# Fitting a nanobody to a bacterial MGMT family protein

A leucine on one loop of the target, a bacterial MGMT family protein, nestles against the framework of the starting nanobody. The binder's variable loops (CDRs) meet the surrounding loops and a neighbouring helix.

Target sequence: MEQHKRKQPHTFEAIWQLARQIPFGRVTTYGRLARLAGDPRLSRVVGYAMHGAPPDVPCHRVVNRQGELSDAFSPLGKATHRALLEAEGVPFLPDGRVDLKAVLWPRP

Starting binder: EVQLLESGGGLVQPGGSLRLSCAASGFDISNYVMSWVRQAPGKGPEWVSGIYYYGGLKYYADSVKGRFTISRDNSKNTLYLQMNSLRAEDTAVYYCARVGGGSSLGSLAYRGQGTLVTVSS

Predicted starting complex, target first:
């Protein structure tokens, strides 16, 4: 019945449903997704939700507010995250950050 | 439990071809982005190719583009890498990997032990 963090399925499920709406080739940030979920203080919870996301949730389309890639992807951490976004045509700045000006999801 | 078993490596002359296979068990590859990674002796690991969970979107490193082809057979739960026009710099251990968000411990659970490809005269 009751489980650890997974005992909050309605919160994670809501975050996952919002993440599923991020279009192919676009990105958003943890903070923007938290605000969309109703509380900008939920950025850490969004991070946890992305870590445990079902395979159909495009968690690679969620980056931090600086556009930095995550080491949480396997294999190869940030290199994997980069490869997933590059396959969708997402551009990068010379320093390796996502070009947020080009691809930030315009919805809220 | 998740297992990935690579096979098909071996010794081949420059210009030759090899086909690598990766048999997956414990999960359905049709639901995941799958990838090939290689590690040459004395070098860091390199992302080679990836295929999204439906067969329409594929990624290739610039160093292999036009020479390697990734594919999957979902009915056999198997990932493939066709390697043509092989060069000495392709010499490496090749790993099959399930792409996921996770810790470094999850990395070990999501790749096989690798298959050695040696390209030499």

That leucine is target Leu76, held by binder Val37, Pro45 and Trp47. Numbering is sequential along each chain and follows no antibody scheme. All structures and outcomes here are computed rather than measured, so each change in binding is a prediction about the interface. Every step alters the current lead, the best design so far, which is initially the starting binder.

## Step 1: Y32R/A97L

Problem: Binder Tyr32 in CDR1 rests on target Pro55, and Ala97 in CDR3 on target Pro75. Would you keep the Y32R/A97L variant or drop it?

Solution: Drop it; predicted binding suffers greatly. No reliable pose emerges. Arginine may lose favourable ring-to-proline packing, or leucine may crowd the target loop, but their effects cannot be separated.

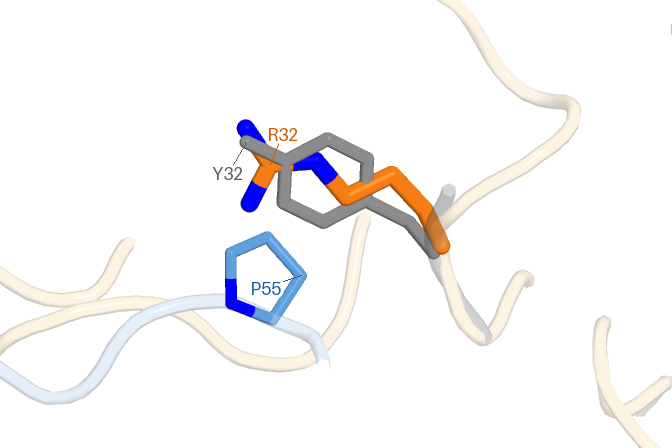
Y32R is overlaid on the earlier pose near target Pro55, with the old side chain gray, the new one orange and target residues blue. In every panel, a dashed line is a polar contact in that particular model; the discussion ignores those that don't recur across predictions.

## Step 2: Y52R/L57V

Problem: In CDR2, Tyr52 lies against target Leu84 and Ala87, hydrogen-bonding to the former's backbone, while binder Leu57 contacts target Phe24 and Ala87. Suppose Y52R/L57V were introduced. What would happen to binding?

Solution: It is predicted to weaken sharply, so the current lead stays. The binder cannot be placed with confidence. Adding charge while trimming nonpolar surface probably suits this hydrophobic patch poorly.

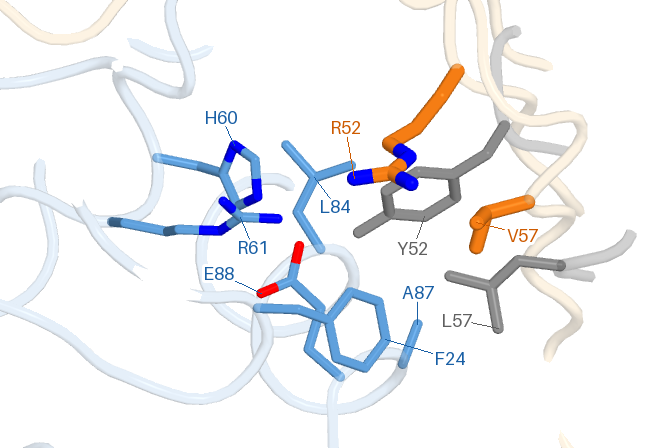
Y52R/L57V is shown with target Phe24, Arg61, Leu84, Ala87 and Glu88.

## Step 3: L57Y/S103P

Problem: Binder Leu57 sits against target Phe24 and Ala87, and Ser103 in CDR3 grazes target His51 and Ala72. Is complex formation favoured or disfavoured by L57Y/S103P?

Solution: Disfavoured in the prediction, and the pair is dropped. The pose is too uncertain to give contacts. Tyrosine could be too bulky, or proline could restrict the shape of CDR3.

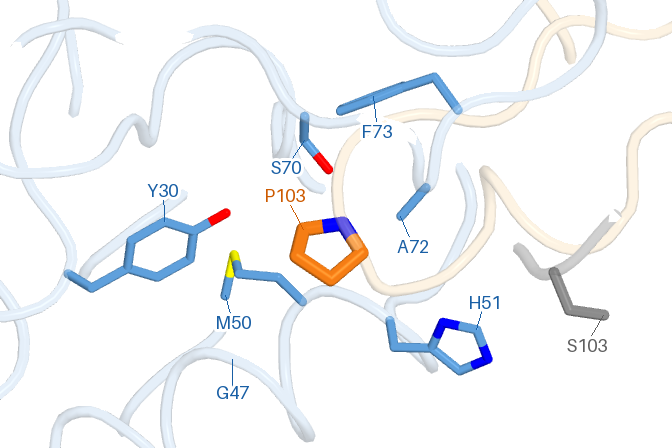
S103P is overlaid on the earlier pose near target Met50, His51, Ala72 and Phe73.

## Step 4: L57V/G100N

Problem: Binder Leu57 touches target Phe24 and Ala87, while the backbone of Gly100 in CDR3 hydrogen-bonds to target Ser74. Would you keep L57V/G100N or drop it?

Solution: Either way; predicted binding hardly shifts, and the current lead stays. Valine retains leucine's partners, and Asn100 keeps the backbone-to-backbone bond. Binder Tyr52, Gly102 and Ser103 gain hydrogen bonds to target Glu88, His51 and Ala72, respectively, without evident benefit. Valine's acceptability here points toward Y52R as the trouble in step 2.

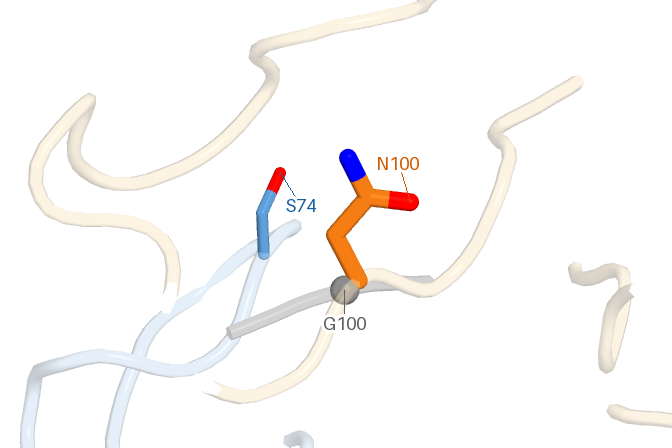
G100N is shown beside target Ser74.

## Step 5: Y59S/R98K

Problem: Tyr59 in CDR2 covers target Ala83 and Ala87 and hydrogen-bonds to target Glu86. Arg98 in CDR3 brushes target Ser74 and Pro75. What would happen to binding if Y59S/R98K were introduced?

Solution: Little change is predicted, and neither substitution is adopted. Ser59 only skims target Ala87, Lys98 skims target Ser74, and binder Val99 loses its packing against target Thr80. The tyrosine's contacts appear dispensable in this setting.

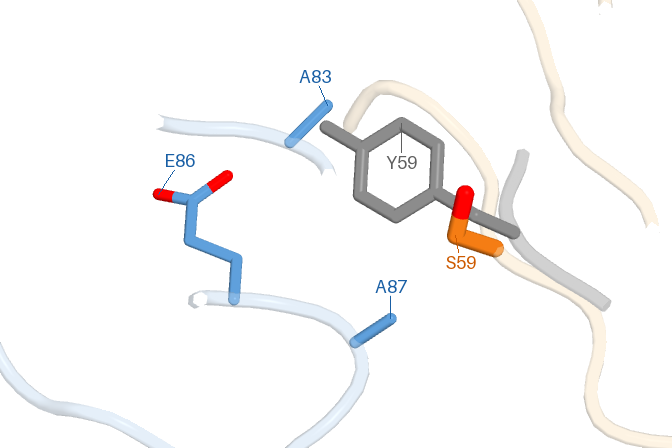
Y59S is shown with target Ala83, Glu86 and Ala87.

## Step 6: G102Y/S107H

Problem: In CDR3, Gly102 shares a backbone hydrogen bond with target Ala72, and Ser107 lightly touches target Ser74. Does G102Y/S107H favour or disfavour complex formation?

Solution: Neither; predicted binding is about the same, so the current lead stands. Tyr102 trades the bond for packing against target Met50, His51 and Ala72, while His107 finds no lasting partner. Binder Tyr52 gains a bond to target Glu88 but leaves target Ala87, and binder Tyr59 loses its bond to target Glu86. Gains and losses may cancel.

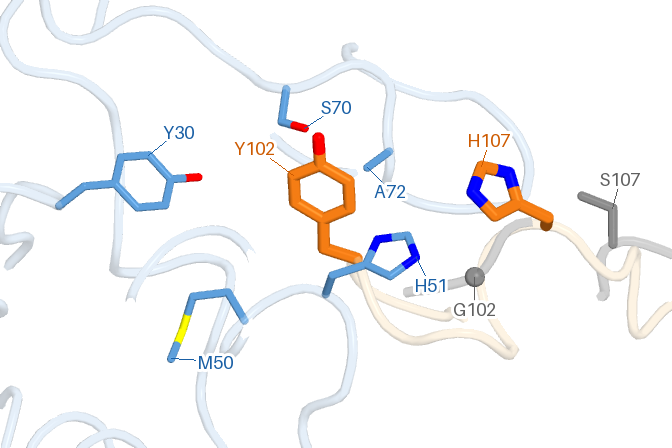
G102Y/S107H is shown near target Met50, His51 and Ala72, with the old binder overlaid on the new pose.

## Step 7: Y53N/S103G

Problem: Tyr53 in CDR2 just reaches target Pro55, and binder Ser103 grazes target His51 and Ala72. Would you keep the Y53N/S103G variant or drop it?

Solution: Keep it; predicted binding improves, making this the current lead. Contacts remain faint, between Asn53 and target Pro55 and between Gly103 and target Met50 and His51. However, binder Gly102 gains a backbone hydrogen bond with target His51. A more flexible loop may permit this, though Y53N could also contribute.

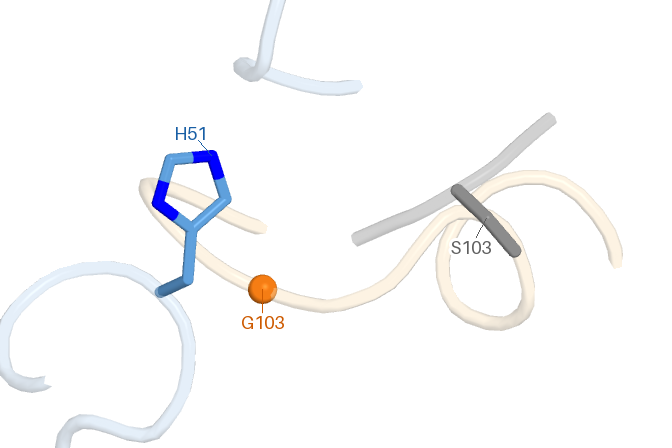
S103G is shown near target His51, with the old binder overlaid on the new pose.

## Step 8: V33L/R98N

Problem: Val33 in CDR1 presses against target Leu84, and binder Arg98 brushes target Ser74. Suppose the binder carried V33L/R98N. How would binding respond?

Solution: It is expected to weaken, so the pair is discarded. Leu33 still meets target Leu84, and Asn98 skims target Ser74 and Pro75, but binder Gly102 loses its bond to target His51. Either substitution might shift how CDR3 sits.

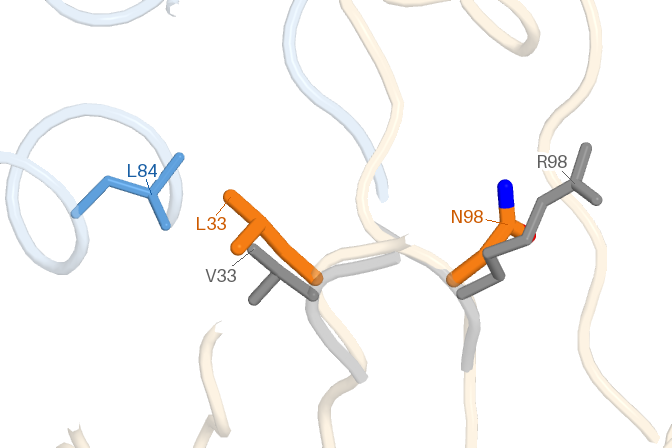
V33L/R98N is shown with target Leu84.

## Step 9: N53M/G103N

Problem: Binder Asn53 makes slight contact with target Pro55, as binder Gly103 does with target Met50 and His51. Is complex formation favoured or disfavoured by N53M/G103N?

Solution: Disfavoured, as modelled; the current lead stays. Met53 has no stable contact, while Asn103 lies against target His51 and hydrogen-bonds to its backbone. These contacts do not readily explain the decline.

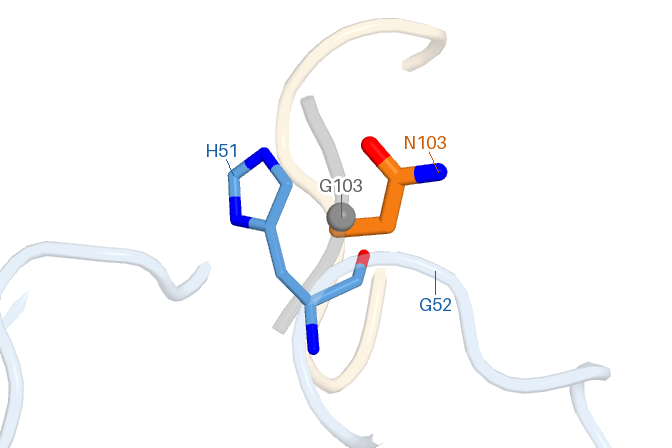
G103N is shown beside target His51 and Gly52.

## Step 10: S35E/N53L

Problem: Ser35 in CDR1 grazes target Pro75, and binder Asn53 grazes target Pro55. Would you keep S35E/N53L or drop it?

Solution: Drop it; computed binding suffers badly, and there is no dependable pose. Burying glutamate near the nonpolar target Pro75 could be costly, since a charged group must shed its water, but leucine may share the blame.

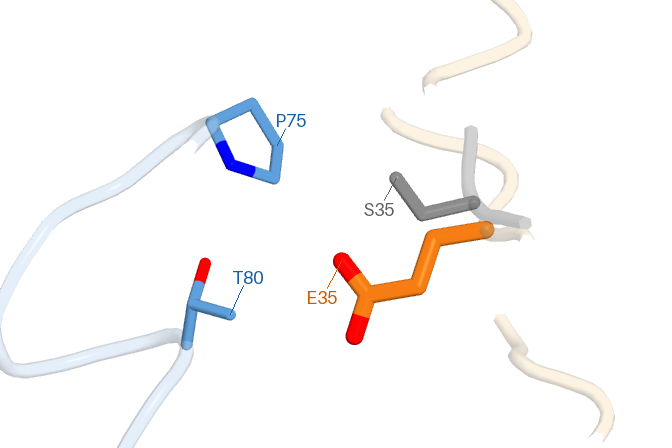
S35E is shown with target Pro75 and Thr80.

## Step 11: G100D/G101S

Problem: Binder Gly100 hydrogen-bonds through its backbone to target Ser74, and its CDR3 neighbour Gly101 skims target Met50, Cys59 and Phe73. Suppose G100D/G101S were introduced. What would happen to binding?

Solution: It is predicted to improve, and the variant becomes the current lead. Asp100 keeps the backbone pairing, while Ser101 hydrogen-bonds to the backbone of target Met50 and fits against target Cys59 and Phe73. Binder Trp47 gains a bond to target Thr80, though binder Gly102 loses its bond to target His51. Serine plausibly fills a small gap, but its effect is not isolated.

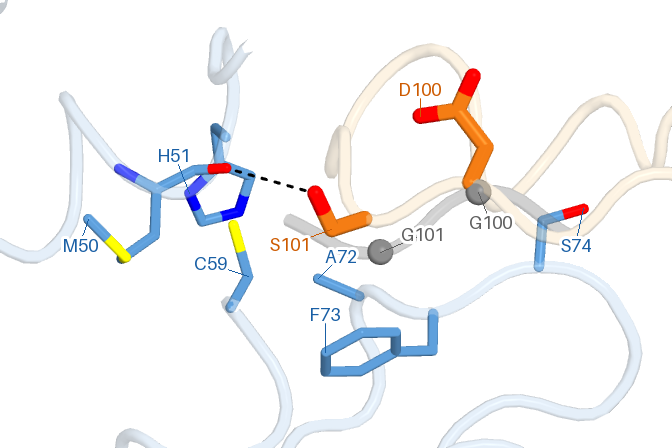
G100D/G101S is shown with target Met50, Cys59, Phe73 and Ser74.

## Step 12: L57I/A97V

Problem: Binder Leu57 contacts target Phe24 and Ala87, and binder Ala97 abuts target Pro75. Does L57I/A97V favour or disfavour the complex?

Solution: The prediction strongly disfavours it, and the pair is dropped. No trustworthy pose is found. Because position 57 accepts the similarly branched valine in step 4, crowding at position 97 seems the likelier cause.

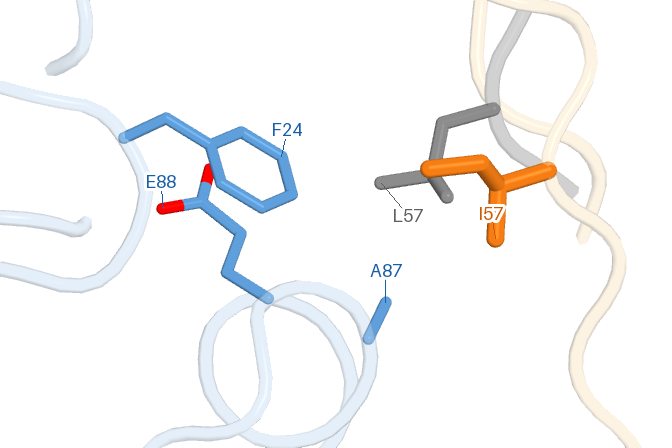
L57I is shown with target Phe24, Ala87 and Glu88.

## Step 13: Y32L/D100M

Problem: Binder Tyr32 rests on target Pro55, and binder Asp100 pairs backbones with target Ser74. Would you keep the Y32L/D100M variant or drop it?

Solution: Drop it; modelled binding suffers. Both contacts survive, binder Val99 gains packing against target Leu84, and binder Gly102 bonds to the backbone of target Ala72. The contacts leave the decline unexplained, although an aromatic ring may suit proline better than leucine does.

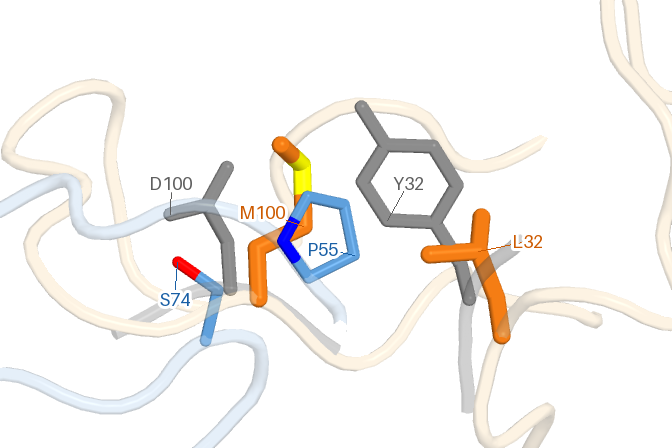
Y32L/D100M is shown with target Pro55 and Ser74.

## Step 14: Y52R/N53P

Problem: Binder Tyr52 meets target Leu84 and Ala87, hydrogen-bonding to the leucine's backbone, and binder Asn53 brushes target Pro55. What would happen to binding with Y52R/N53P?

Solution: It is predicted to weaken greatly, so the current lead stands. Arg52 forms a salt bridge with target Glu88 but approaches the like-charged target Arg61, and Pro53 holds no steady contact. Binder Trp47 loses its hold on target Thr80, while binder Tyr59 gives up its bond to target Glu86 and meets target Leu84. Repulsion, or a loop distorted by proline, may outweigh the salt bridge.

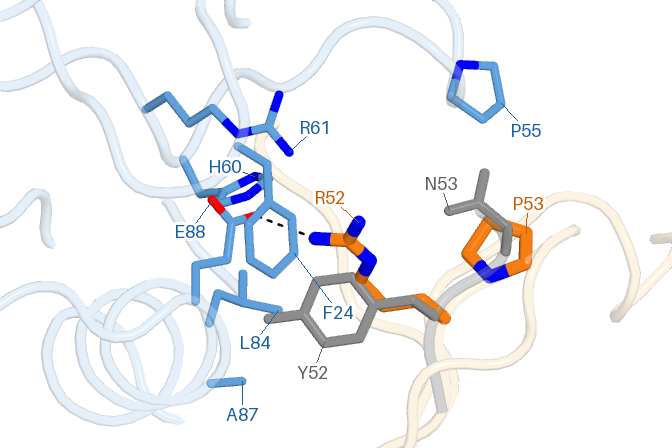
Y52R/N53P is shown with target Pro55, Arg61, Leu84 and Glu88.

## Step 15: Y32A/L57F

Problem: Binder Tyr32 covers target Pro55, and binder Leu57 touches target Phe24 and Ala87. Is complex formation favoured or disfavoured by Y32A/L57F?

Solution: Heavily disfavoured in the prediction, so neither is kept. Ala32 scarcely reaches the proline, Phe57 retains leucine's partners, and binder Tyr59 loses its bond to target Glu86. Lost packing at position 32 is a plausible cause, perhaps compounded by bulk at 57.

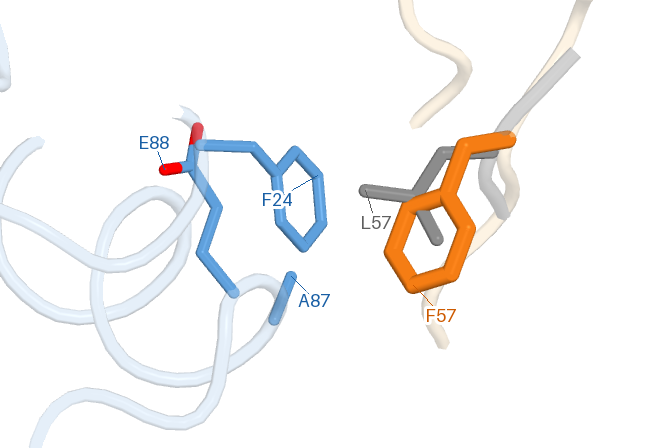
L57F is shown with target Phe24, Ala87 and Glu88.

## Step 16: N53H/A97V

Problem: Binder Asn53 lightly touches target Pro55, and binder Ala97 sits against target Pro75. Would you keep N53H/A97V or drop it?

Solution: Drop it; predicted binding falls steeply, and the pose is unresolved. As in steps 1 and 12, a larger residue at position 97 accompanies a large loss. This suggests a tight space, although each case includes another substitution.

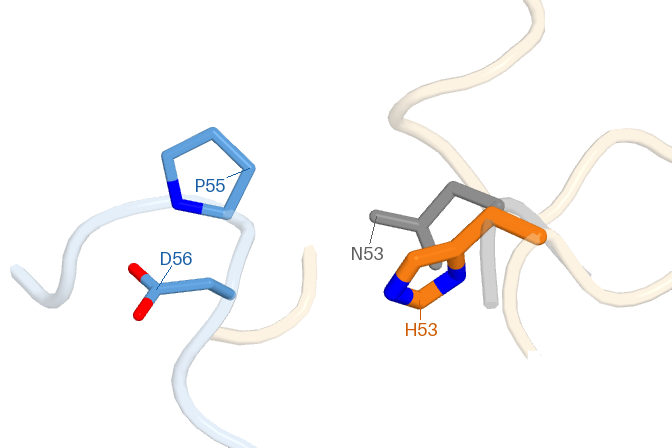
N53H is shown near target Pro55 and Asp56.

## Step 17: V99W/G106W

Problem: In CDR3, Val99 leans on target Thr80, and Gly106 grazes target Ser74. Suppose V99W/G106W were introduced. How would binding change?

Solution: It is expected to weaken severely, and the variant is set aside. No convincing placement emerges. One or both tryptophans probably need more room than this part of the interface offers.

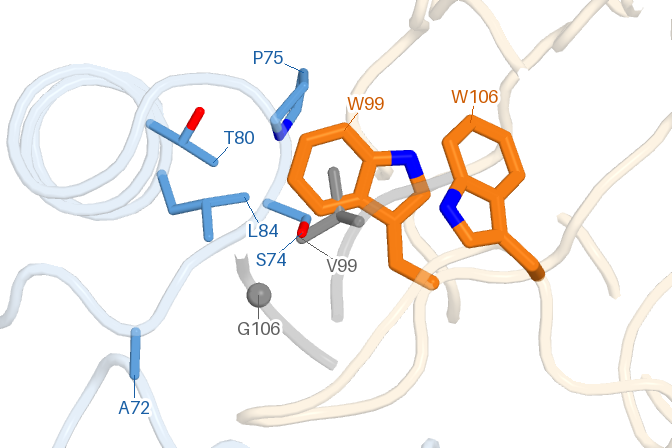
V99W/G106W is shown with target Ser74, Pro75, Thr80 and Leu84.

## Step 18: V33S/N53F

Problem: Binder Val33 contacts target Leu84, and binder Asn53 skims target Pro55. Does V33S/N53F favour or disfavour complex formation?

Solution: It is predicted to disfavour it, so the current lead stays. Phe53 settles against target Asp56, but Ser33 has no lasting contact and binder Tyr52 loses its packing against target Ala87. Poorer hydrophobic coverage of the helix may outweigh the new contact.

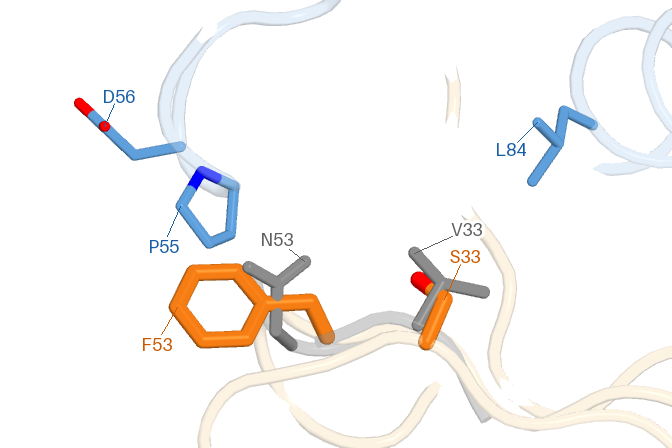
V33S/N53F is shown with target Pro55, Asp56 and Leu84.

## Step 19: N31K/G103K

Problem: Asn31 in CDR1 brushes target Pro55, and binder Gly103 now brushes target His51 and Ala72. Would you keep the N31K/G103K variant or drop it?

Solution: Keep it; predicted binding improves, and it becomes the current lead. Lys31 still only grazes the proline, while binder Gly102 and Lys103 both gain backbone hydrogen bonds with target Ala72. Better backbone pairing may explain the gain, since neither lysine shows a salt bridge, but credit cannot go to either substitution alone.

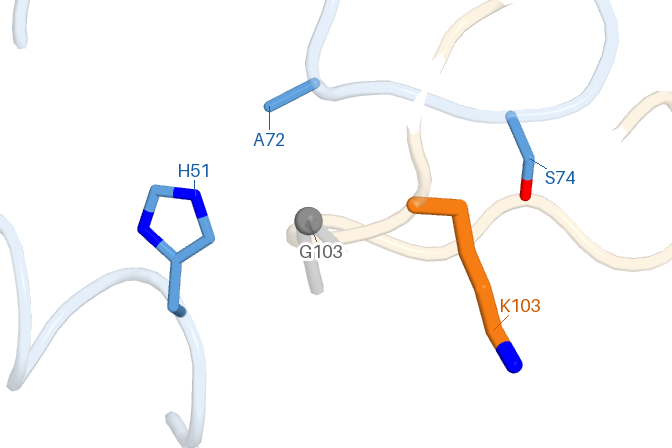
G103K is shown with target His51, Ala72 and Ser74.

## The resulting design

The best design overall carries N31K/Y53N/G100D/G101S/S103K, accumulated in steps 7, 11 and 19. Its predicted binding is far better than the starting binder's, and its interface is modelled with moderate confidence.

Final binder: EVQLLESGGGLVQPGGSLRLSCAASGFDISKYVMSWVRQAPGKGPEWVSGIYNYGGLKYYADSVKGRFTISRDNSKNTLYLQMNSLRAEDTAVYYCARVDSGKSLGSLAYRGQGTLVTVSS

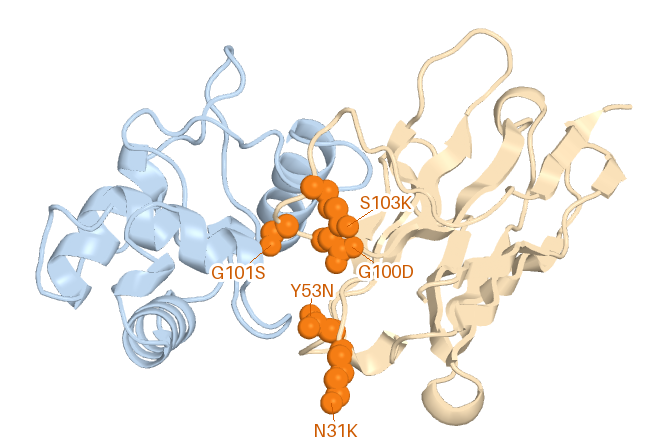
The whole final complex shows the target in pale blue and the binder in pale orange, with side chains that differ from the start as orange spheres.

## What this target wants from a binder

The predictions favour snug, largely nonpolar packing, although paired substitutions make each positional preference an inference. Binder Val37, Pro45 and Trp47, never varied, cradle target Leu76. Nearby, the favoured designs keep a small Ala97 against target Pro75 and a compact Val99 against target Thr80. They cover target Leu84 and Ala87 with binder Val33, Tyr52 and an aliphatic residue at 57, and set the aromatic Tyr32 on target Pro55. Binder Tyr59 seems more negotiable.

In CDR3, the predictions favour backbone hydrogen bonds from Asp100 to target Ser74 and from Gly102 and Lys103 to target Ala72, with a small, polar Ser101 beside target Met50, Cys59 and Phe73. Asparagine fares best at binder position 53 and, in the final model, hydrogen-bonds to the backbone of target Pro55.

The predictions argue against enlarging binder positions 97 or 99, removing the ring at 32, or placing glutamate at 35, arginine at 52 or an aromatic residue at 57. A new hydrogen bond or salt bridge does not by itself ensure better predicted binding.